# An antibody Fv against acylphosphatase

The target was acylphosphatase from Gammaproteobacteria, whose residues carry no prefix here: MTSLCLKGRVRGKVQGVGFRQSTVTRARRLDLAGWVRNCEDGSVEVLIAGDPSAIAAMQQWLRSGPAGARVDELDLAPCEDQPGKGFVRR

The starting Fv, numbered sequentially along its heavy (H:) and light (L:) chains, was: VH: EVQLQQSGAELVKPGSSVKISCKTSGDTFTTRPFNWVKQSHGKSLEWIGNITTGYDEIRYNQKFKGKATLTVDKSSSTAYIQLNSLTSEDSAVYYCARYSTTILGIITFNFAYWGQGTTLTVSS VL: DIVMTQSPASLSASVGDTVTITCRASEFIYLYFTWYQQKQGGSPQLLVYAADNLADAVPSRFSGSGSGTQFSLKINRLQPEDFGTYYCQHSLFTPEAFGGGTKLEIK

Folding the sequences together gives this model.
Amino acid sequence: MTSLCLKGRVRGKVQGVGFRQSTVTRARRLDLAGWVRNCEDGSVEVLIAGDPSAIAAMQQWLRSGPAGARVDELDLAPCEDQPGKGFVRR
Amino acid sequence: EVQLQQSGAELVKPGSSVKISCKTSGDTFTTRPFNWVKQSHGKSLEWIGNITTGYDEIRYNQKFKGKATLTVDKSSSTAYIQLNSLTSEDSAVYYCARYSTTILGIITFNFAYWGQGTTLTVSS
Amino acid sequence: DIVMTQSPASLSASVGDTVTITCRASEFIYLYFTWYQQKQGGSPQLLVYAADNLADAVPSRFSGSGSGTQFSLKINRLQPEDFGTYYCQHSLFTPEAFGGGTKLEIK
């Protein structure tokens, strides 16, 4: 049972474009646990945990985001957080 | 451009402590950890641990728990490793290293930026 | 802990040769795999990341390959500046680990 956890920020034109909901939809399809939230500085913070192959796929998606978004930076680091099951919007 | 500048070489006696600094410039990202790596006798590299500035998380290789203490000063963009109870086995070159976020695609936590290294010599 | 087994430990070759260095992980590490080059007197330098992506300014005569547990670095048309030590690394889980290194000597 291999599980990888990453946490960090997505920066660019990423708020007000459906980013959080699209992240939830994609993460659930990939069977990832974690959460996504908007930050006061205009960034989106995300925690993704699960199978390393699914994490890789999720990272690739986060580089683009939904239609209408412009992702300028994806800045993730390994984390030791242990989220509950499921993926939620905060 | 990201640069990592380490403090200078140290010659110390067994049983003492030393603190090595790593100052970064050109890098403002808060989630990228400072990693520390030991290289003994021109031998292989050993990962000591990292400290993630944006989340105040510290990770240690279990081999170095109790030997090394990692700290960071965010205002000066400087990371530190303190090595305690020094013995001759601690003699090595110590590097700091950081990830790059300019990698397209998948972040795999490669060390794109390395300090110049700090030589520590512990002799009686 | 994931162990990286690198071979050969040392290698002598002539300018113009093609050489291959290998590295094996004790567990599946996907693409969390990196090659570094360390020239005498210097710090390690990023060479290949995510198994097969060349770092900036790395000549195209270098190539990385592999996935999962087995990885290779190939250097075509070996040049004098390629002399040094090469290290592999996994970065999937802590503790991250390096291979034992391959010292490449030019005849």

All structures and binding effects described here were computed, and none was measured.

## The light-chain loops and CDR-H3

In the L:Y32E/L:F93I variant, the predicted interaction with the target was weakened. In the starting design, the first baseline, L:Y32 of CDR-L1 rested on strand residue L4, while L:F93 of CDR-L3 covered T2, S3 and L4. The variant could not be placed reliably, perhaps because a carboxylate and a smaller aliphatic group replaced the rings around that leucine.

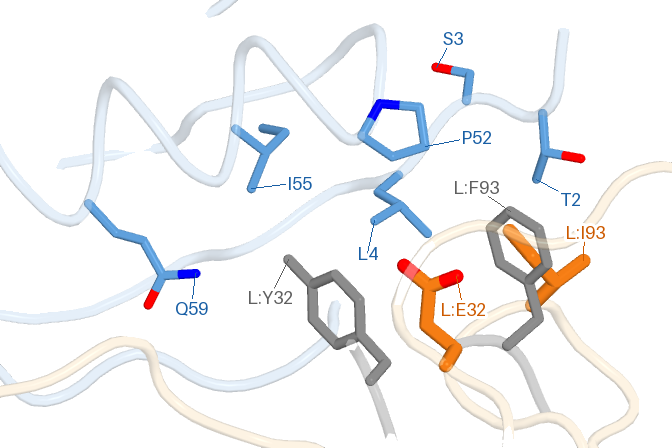
L:Y32E/L:F93I near target T2, S3 and L4, with old side chains gray, new ones orange and target residues blue. These views use one predicted model apiece and draw its polar contacts as dashes; the text goes by what most predictions agree on, which may be fewer bonds.

Relative to the baseline, H:I107L/L:Y30S was predicted to bind far worse. H:I107 in CDR-H3 had packed against L74 and L76 and hydrogen-bonded through its backbone to Q59, while L:Y30 in CDR-L1 lay against helix residue P52. No dependable pose emerged. Serine was the more drastic change, removing a ring of the kind that stacks well on proline.

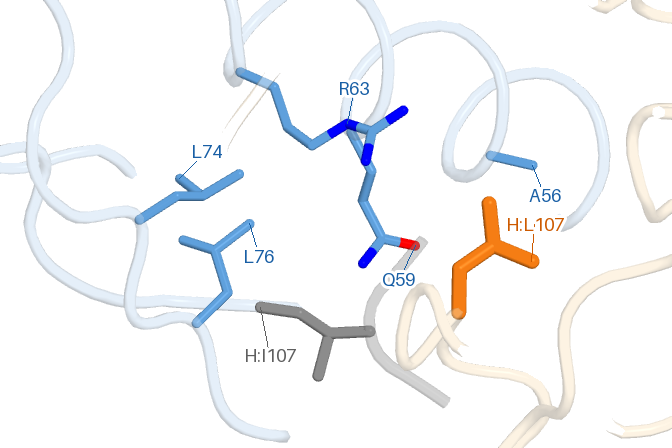
H:I107L near target Q59, L74 and L76.

Against the baseline, H:G105S/L:Y30L lost heavily on predicted binding. The backbone of H:G105 in CDR-H3 had hydrogen-bonded to helix residue R63, and the variant's placement was uncertain. Serine may have restricted the loop, or leucine may have covered P52 poorly.

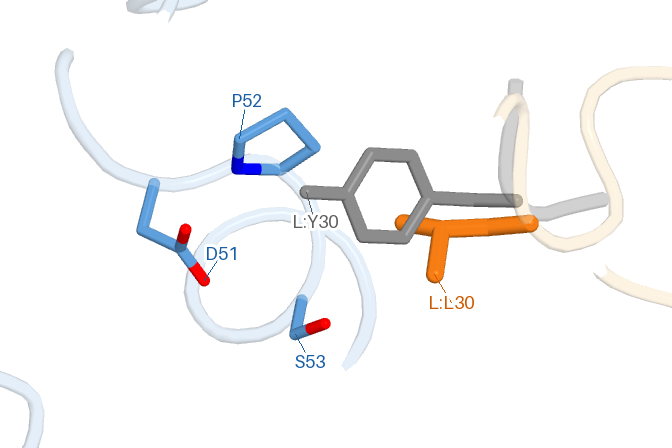
L:Y30L near target D51, P52 and S53.

When H:I103V/L:Y30S was introduced, the computed verdict was severe impairment, with no credible complex. H:I103 of CDR-H3 had bonded to R63 through its backbone, which valine could also do. Suspicion therefore fell on the loss of the L:Y30 ring from P52.

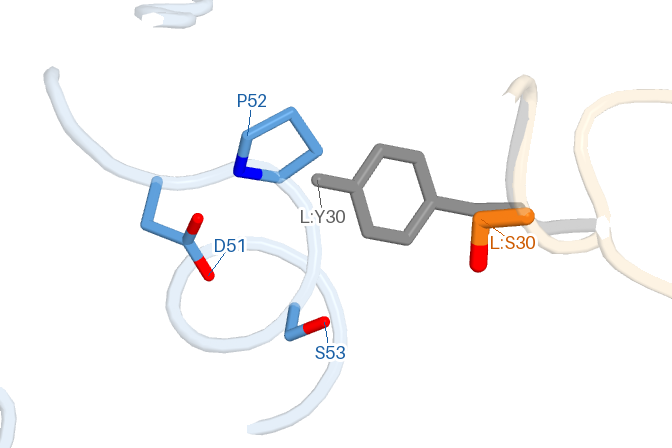
L:Y30S near target P52, with the variant laid onto the baseline pose.

In the H:R32S/H:G105N variant, the modelled interaction was greatly weakened. H:R32 of CDR-H1 had only grazed D75, whereas H:G105 bonded to R63. The binding geometry was left unresolved. Glycine can adopt backbone angles that are costly for most residues, and this loop may have needed that freedom.

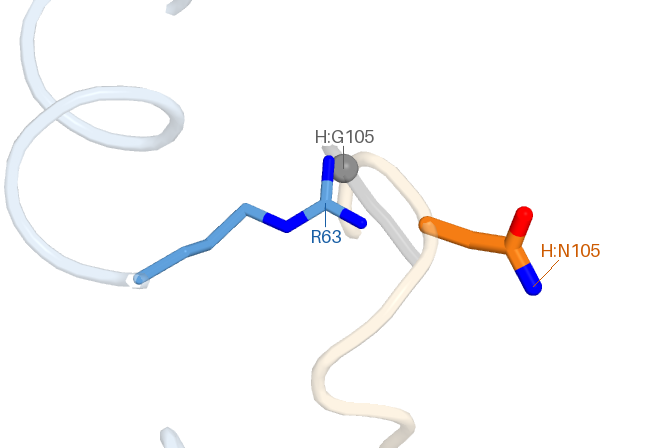
H:G105N near target R63.

## Aromatic side chains facing the strands

Relative to the baseline, H:Y55F/L:Y30S was expected to bind much worse and lacked a trustworthy pose. H:Y55 of CDR-H2 had lain against K7, G8 and E45 and hydrogen-bonded to E45. Phenylalanine lacks the hydroxyl for that bond, but the accompanying L:Y30S obscured its cost.

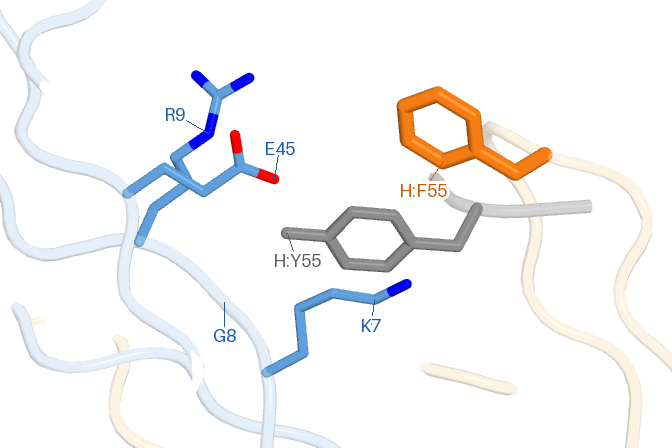
H:Y55F near target K7, G8 and E45, with the variant laid onto the baseline pose.

Against the baseline, H:F109V/L:Y32D lost by a wide margin in predicted binding. H:F109 of CDR-H3 had covered the nonpolar strand residues L6, A77 and P78, and L:Y32 had covered L4. No settled arrangement was found. Valine was probably too short, and aspartate too polar, for these surfaces.

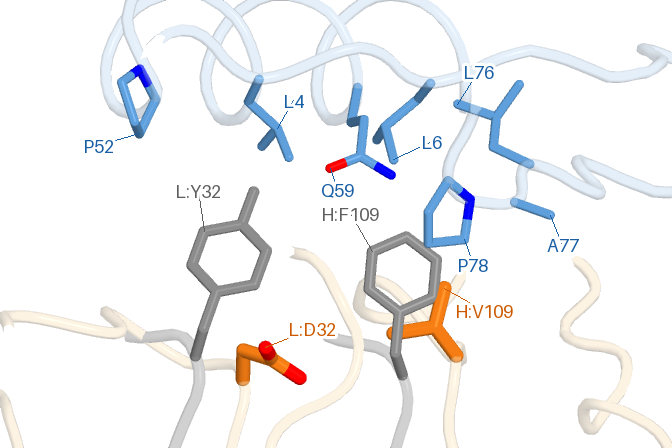
H:F109V/L:Y32D near target L4, L6, A77 and P78.

With L:Y30N/L:F93L, the computed verdict was major impairment. The rings over P52 and the T2–L4 segment were both removed, and the Fv could not be positioned with confidence. An amide and a branched chain may have been poor replacements for their flat faces.

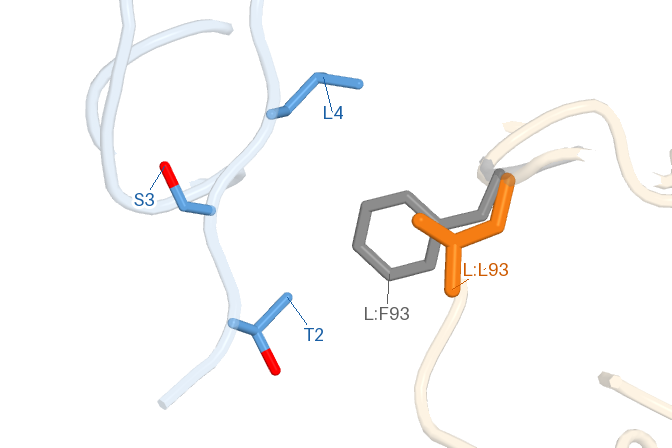
L:F93L near target T2, S3 and L4, with the variant laid onto the baseline pose.

## The heavy-chain loops along the sheet

In the H:G54Y/L:L92I variant, the predicted interaction was strengthened. H:G54 of CDR-H2 had made no lasting contact, but tyrosine reached strand residue R9, packing against it and forming a hydrogen bond. L:I92 of CDR-L3 touched P52 as leucine had, while H:F29 lost its packing on E73. The R9 contact was the likeliest source of the gain, although neither substitution was tested alone. This variant became the baseline.

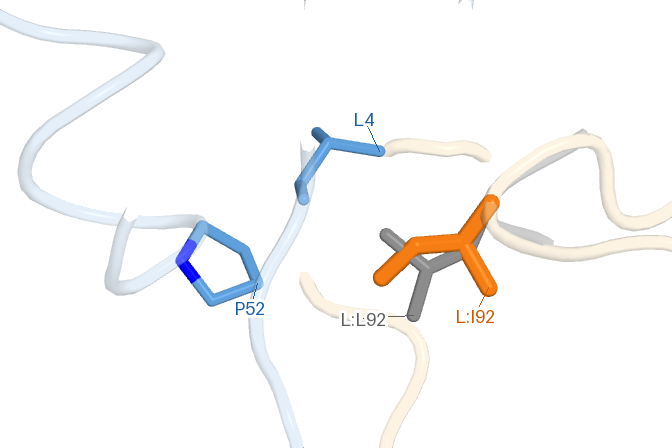
L:L92I near target L4 and P52.

Relative to the new baseline, H:R32S/H:T101N was predicted to bind about the same. Serine, like arginine, only brushed D75. In CDR-H3, H:T101 had skimmed R63 and E73–D75, whereas asparagine packed and hydrogen-bonded with D75, and H:T31 also gained packing there. The new bond may merely have replaced one to water, and the pair was not kept. The apparent tolerance of H:R32S pointed to H:G105N as the earlier liability.

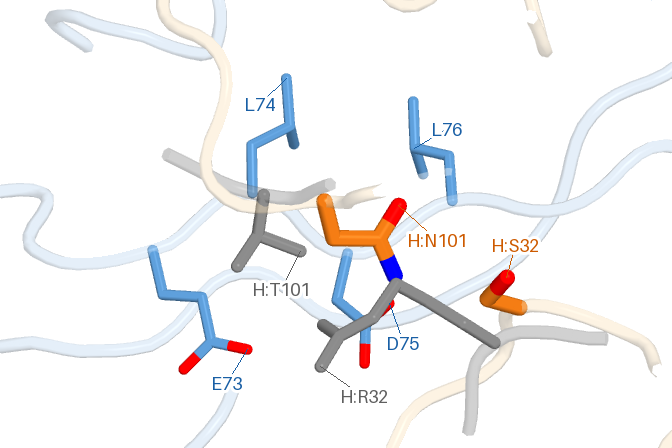
H:R32S/H:T101N near target E73, L74, D75 and L76.

Against the baseline, H:T52W/H:I107L won on predicted binding and was carried forward. H:T52 in CDR-H2 had no persistent contact, whereas tryptophan spanned K7 and A77, plausibly because its broad ring suited lysine's hydrocarbon stem and alanine's methyl group. H:L107 retained the contacts with Q59, L74 and L76, which suggested that L:Y30S had caused the earlier loss with this leucine. Elsewhere, H:R32 gained packing and a salt bridge with D75, and H:Y99 reached A77.

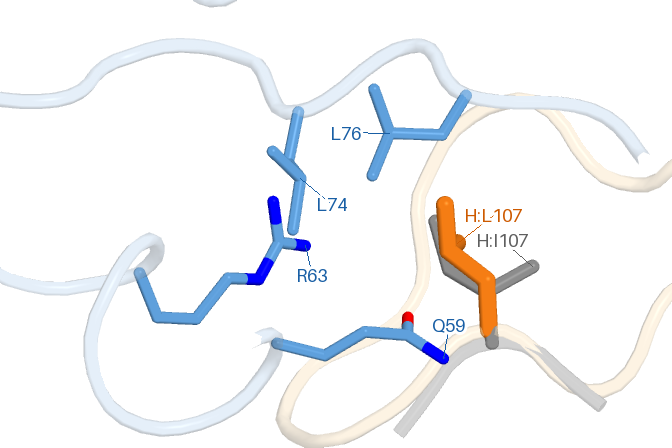
H:I107L near target Q59, R63, L74 and L76.

## CDR-H3 and the light chain between helix and strand

When H:L107Y/L:Y32R was introduced, the computed verdict was severe impairment, and no reliable complex was obtained. Tyrosine may have been too bulky for leucine's place against L74 and L76. Arginine also put a charge where a ring had covered L4, so either substitution could have been responsible.

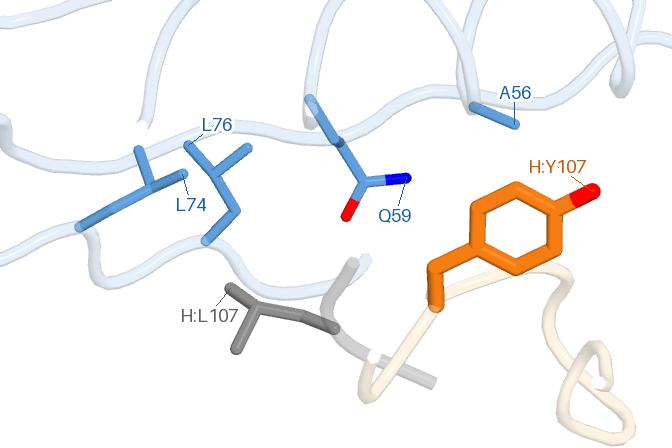
H:L107Y near target A56, Q59, L74 and L76.

In the H:I103V/L:T94Y variant, the modelled interaction was strengthened. H:V103 preserved the backbone bond to R63. L:T94 of CDR-L3 had scarcely reached E80, but tyrosine packed against P78 and E80 and hydrogen-bonded to the P78 backbone. That longer reach probably outweighed the packing H:R59 lost on E80. The pair joined the baseline.

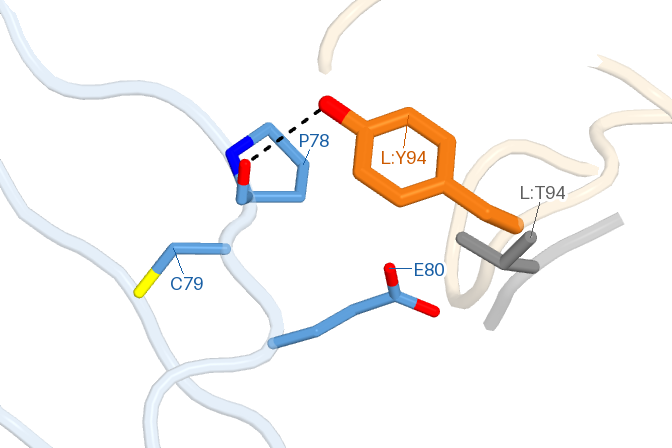
L:T94Y near target P78, C79 and E80.

Relative to that baseline, H:Y54L/H:L107F was expected to bind worse. H:L54 packed against R9 but could not keep tyrosine's hydrogen bond. H:F107 only skirted Q59 and R63, giving up the backbone bond and the packing on L74 and L76, as though the ring did not fit. H:F109 gained L76, but the H:T31–D75 hydrogen bond, an H:R32–E73 salt bridge and the packing of H:I106 on Q59 all disappeared.

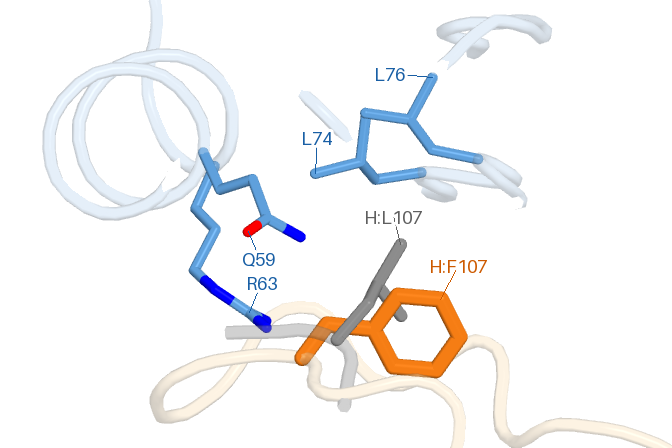
H:L107F near target Q59, R63, L74 and L76.

Against the baseline, H:I106T/L:I92L lost on predicted binding. H:I106 of CDR-H3 had rested on helix residues A56 and Q59, where the smaller, polar threonine held no contact. The restored L:L92 still met P52. The loop seemed to shift: H:G105 lost its R63 bond and H:L107 left L74, which H:V103 picked up. L:Y32 gained a hydrogen bond to Q59, but the H:R32–E73 salt bridge was lost.

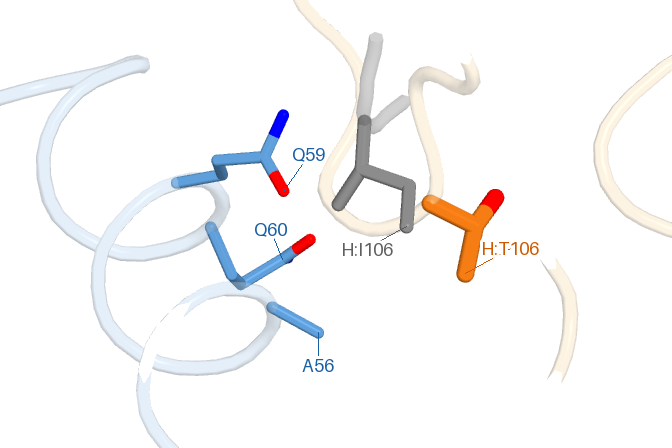
H:I106T near target A56, Q59 and Q60.

## CDR-H2 and the polar face of the sheet

With H:Y54N/H:L104F, the computed verdict was major impairment. H:Y54 had hydrogen-bonded to R9, while H:L104 of CDR-H3 made only glancing contact with R63. The variant's orientation was indeterminate. Asparagine may have fallen short of R9, but glycine had allowed a pose without that bond, so phenylalanine may also have disturbed CDR-H3.

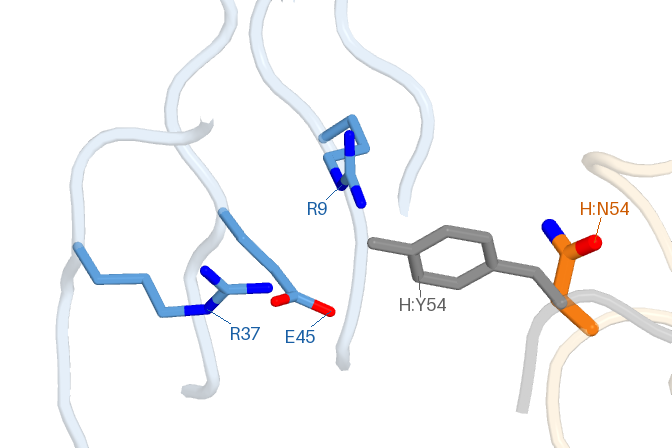
H:Y54N near target R9, R37 and E45.

In the H:Y55V/L:Y30M variant, the predicted interaction was greatly weakened, leaving no convincing pose. Valine could supply neither the ring against K7 nor the hydroxyl for E45, and flexible methionine probably matched P52 less well than tyrosine.

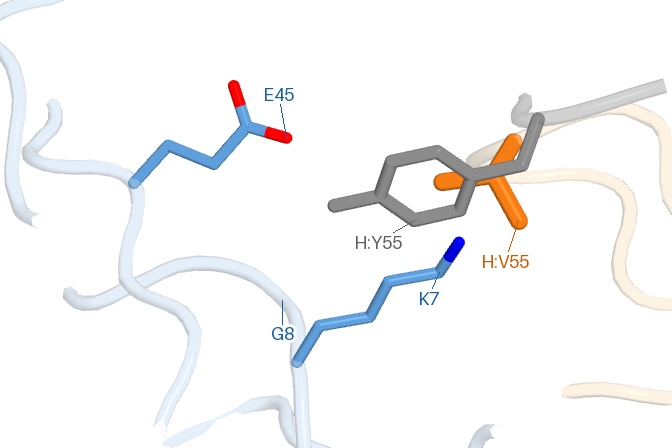
H:Y55V near target K7, G8 and E45, with the variant laid onto the baseline pose.

Relative to the baseline, H:E57D/L:F93Q was predicted to bind far worse, and its placement was unreliable. H:E57 of CDR-H2 had formed a salt bridge with K7 while lying near the like-charged D81. Aspartate kept the charge but may have lacked the reach, and glutamine replaced the ring over T2–L4 with a polar group.

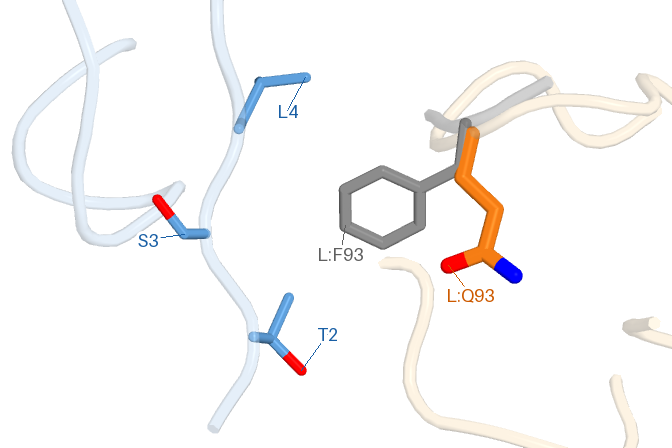
L:F93Q near target T2, S3 and L4, with the variant laid onto the baseline pose.

## The assembled interface

The best design combined H:T52W/H:G54Y/H:I103V/H:I107L/L:L92I/L:T94Y. It had a confidently modelled interface and was predicted to bind far better than the start.

Its sequence was: VH: EVQLQQSGAELVKPGSSVKISCKTSGDTFTTRPFNWVKQSHGKSLEWIGNIWTYYDEIRYNQKFKGKATLTVDKSSSTAYIQLNSLTSEDSAVYYCARYSTTVLGILTFNFAYWGQGTTLTVSS VL: DIVMTQSPASLSASVGDTVTITCRASEFIYLYFTWYQQKQGGSPQLLVYAADNLADAVPSRFSGSGSGTQFSLKINRLQPEDFGTYYCQHSIFYPEAFGGGTKLEIK

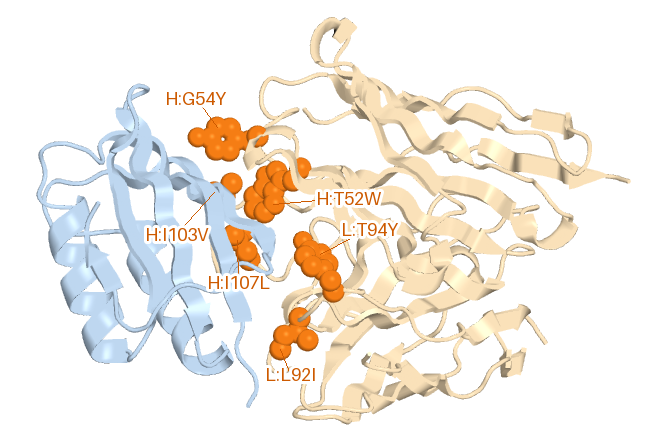
The final complex, with the target pale blue, the binder pale orange and side chains that differ from the start as orange spheres.

The predictions favored aromatic cover of the target's nonpolar patches: L:Y30 on P52, L:Y32 and L:F93 around L4, and H:F109 on L6, A77 and P78. Each improvement included a large aromatic where a small residue had made little or no contact, namely H:Y54 at R9, H:W52 at K7 and A77, and L:Y94 at P78 and E80. Because substitutions came in pairs, their individual contributions remained inferences.

Between helix and strand, the models favored aliphatic side chains, with isoleucine at H:106 and leucine or isoleucine at H:107. Glycine at H:105 and the CDR-H3 backbone bonds to Q59 and R63 completed that region. Polar target residues were met by complementary partners: H:Y55 for E45, H:E57 for K7, H:T31 for D75, H:R32 for E73 and D75, and H:R59 for E80.

The predictions disfavored variants that replaced the contacting rings with smaller, flexible or charged groups, put a ring at H:107, gave H:105 a side chain, or made H:106 small and polar.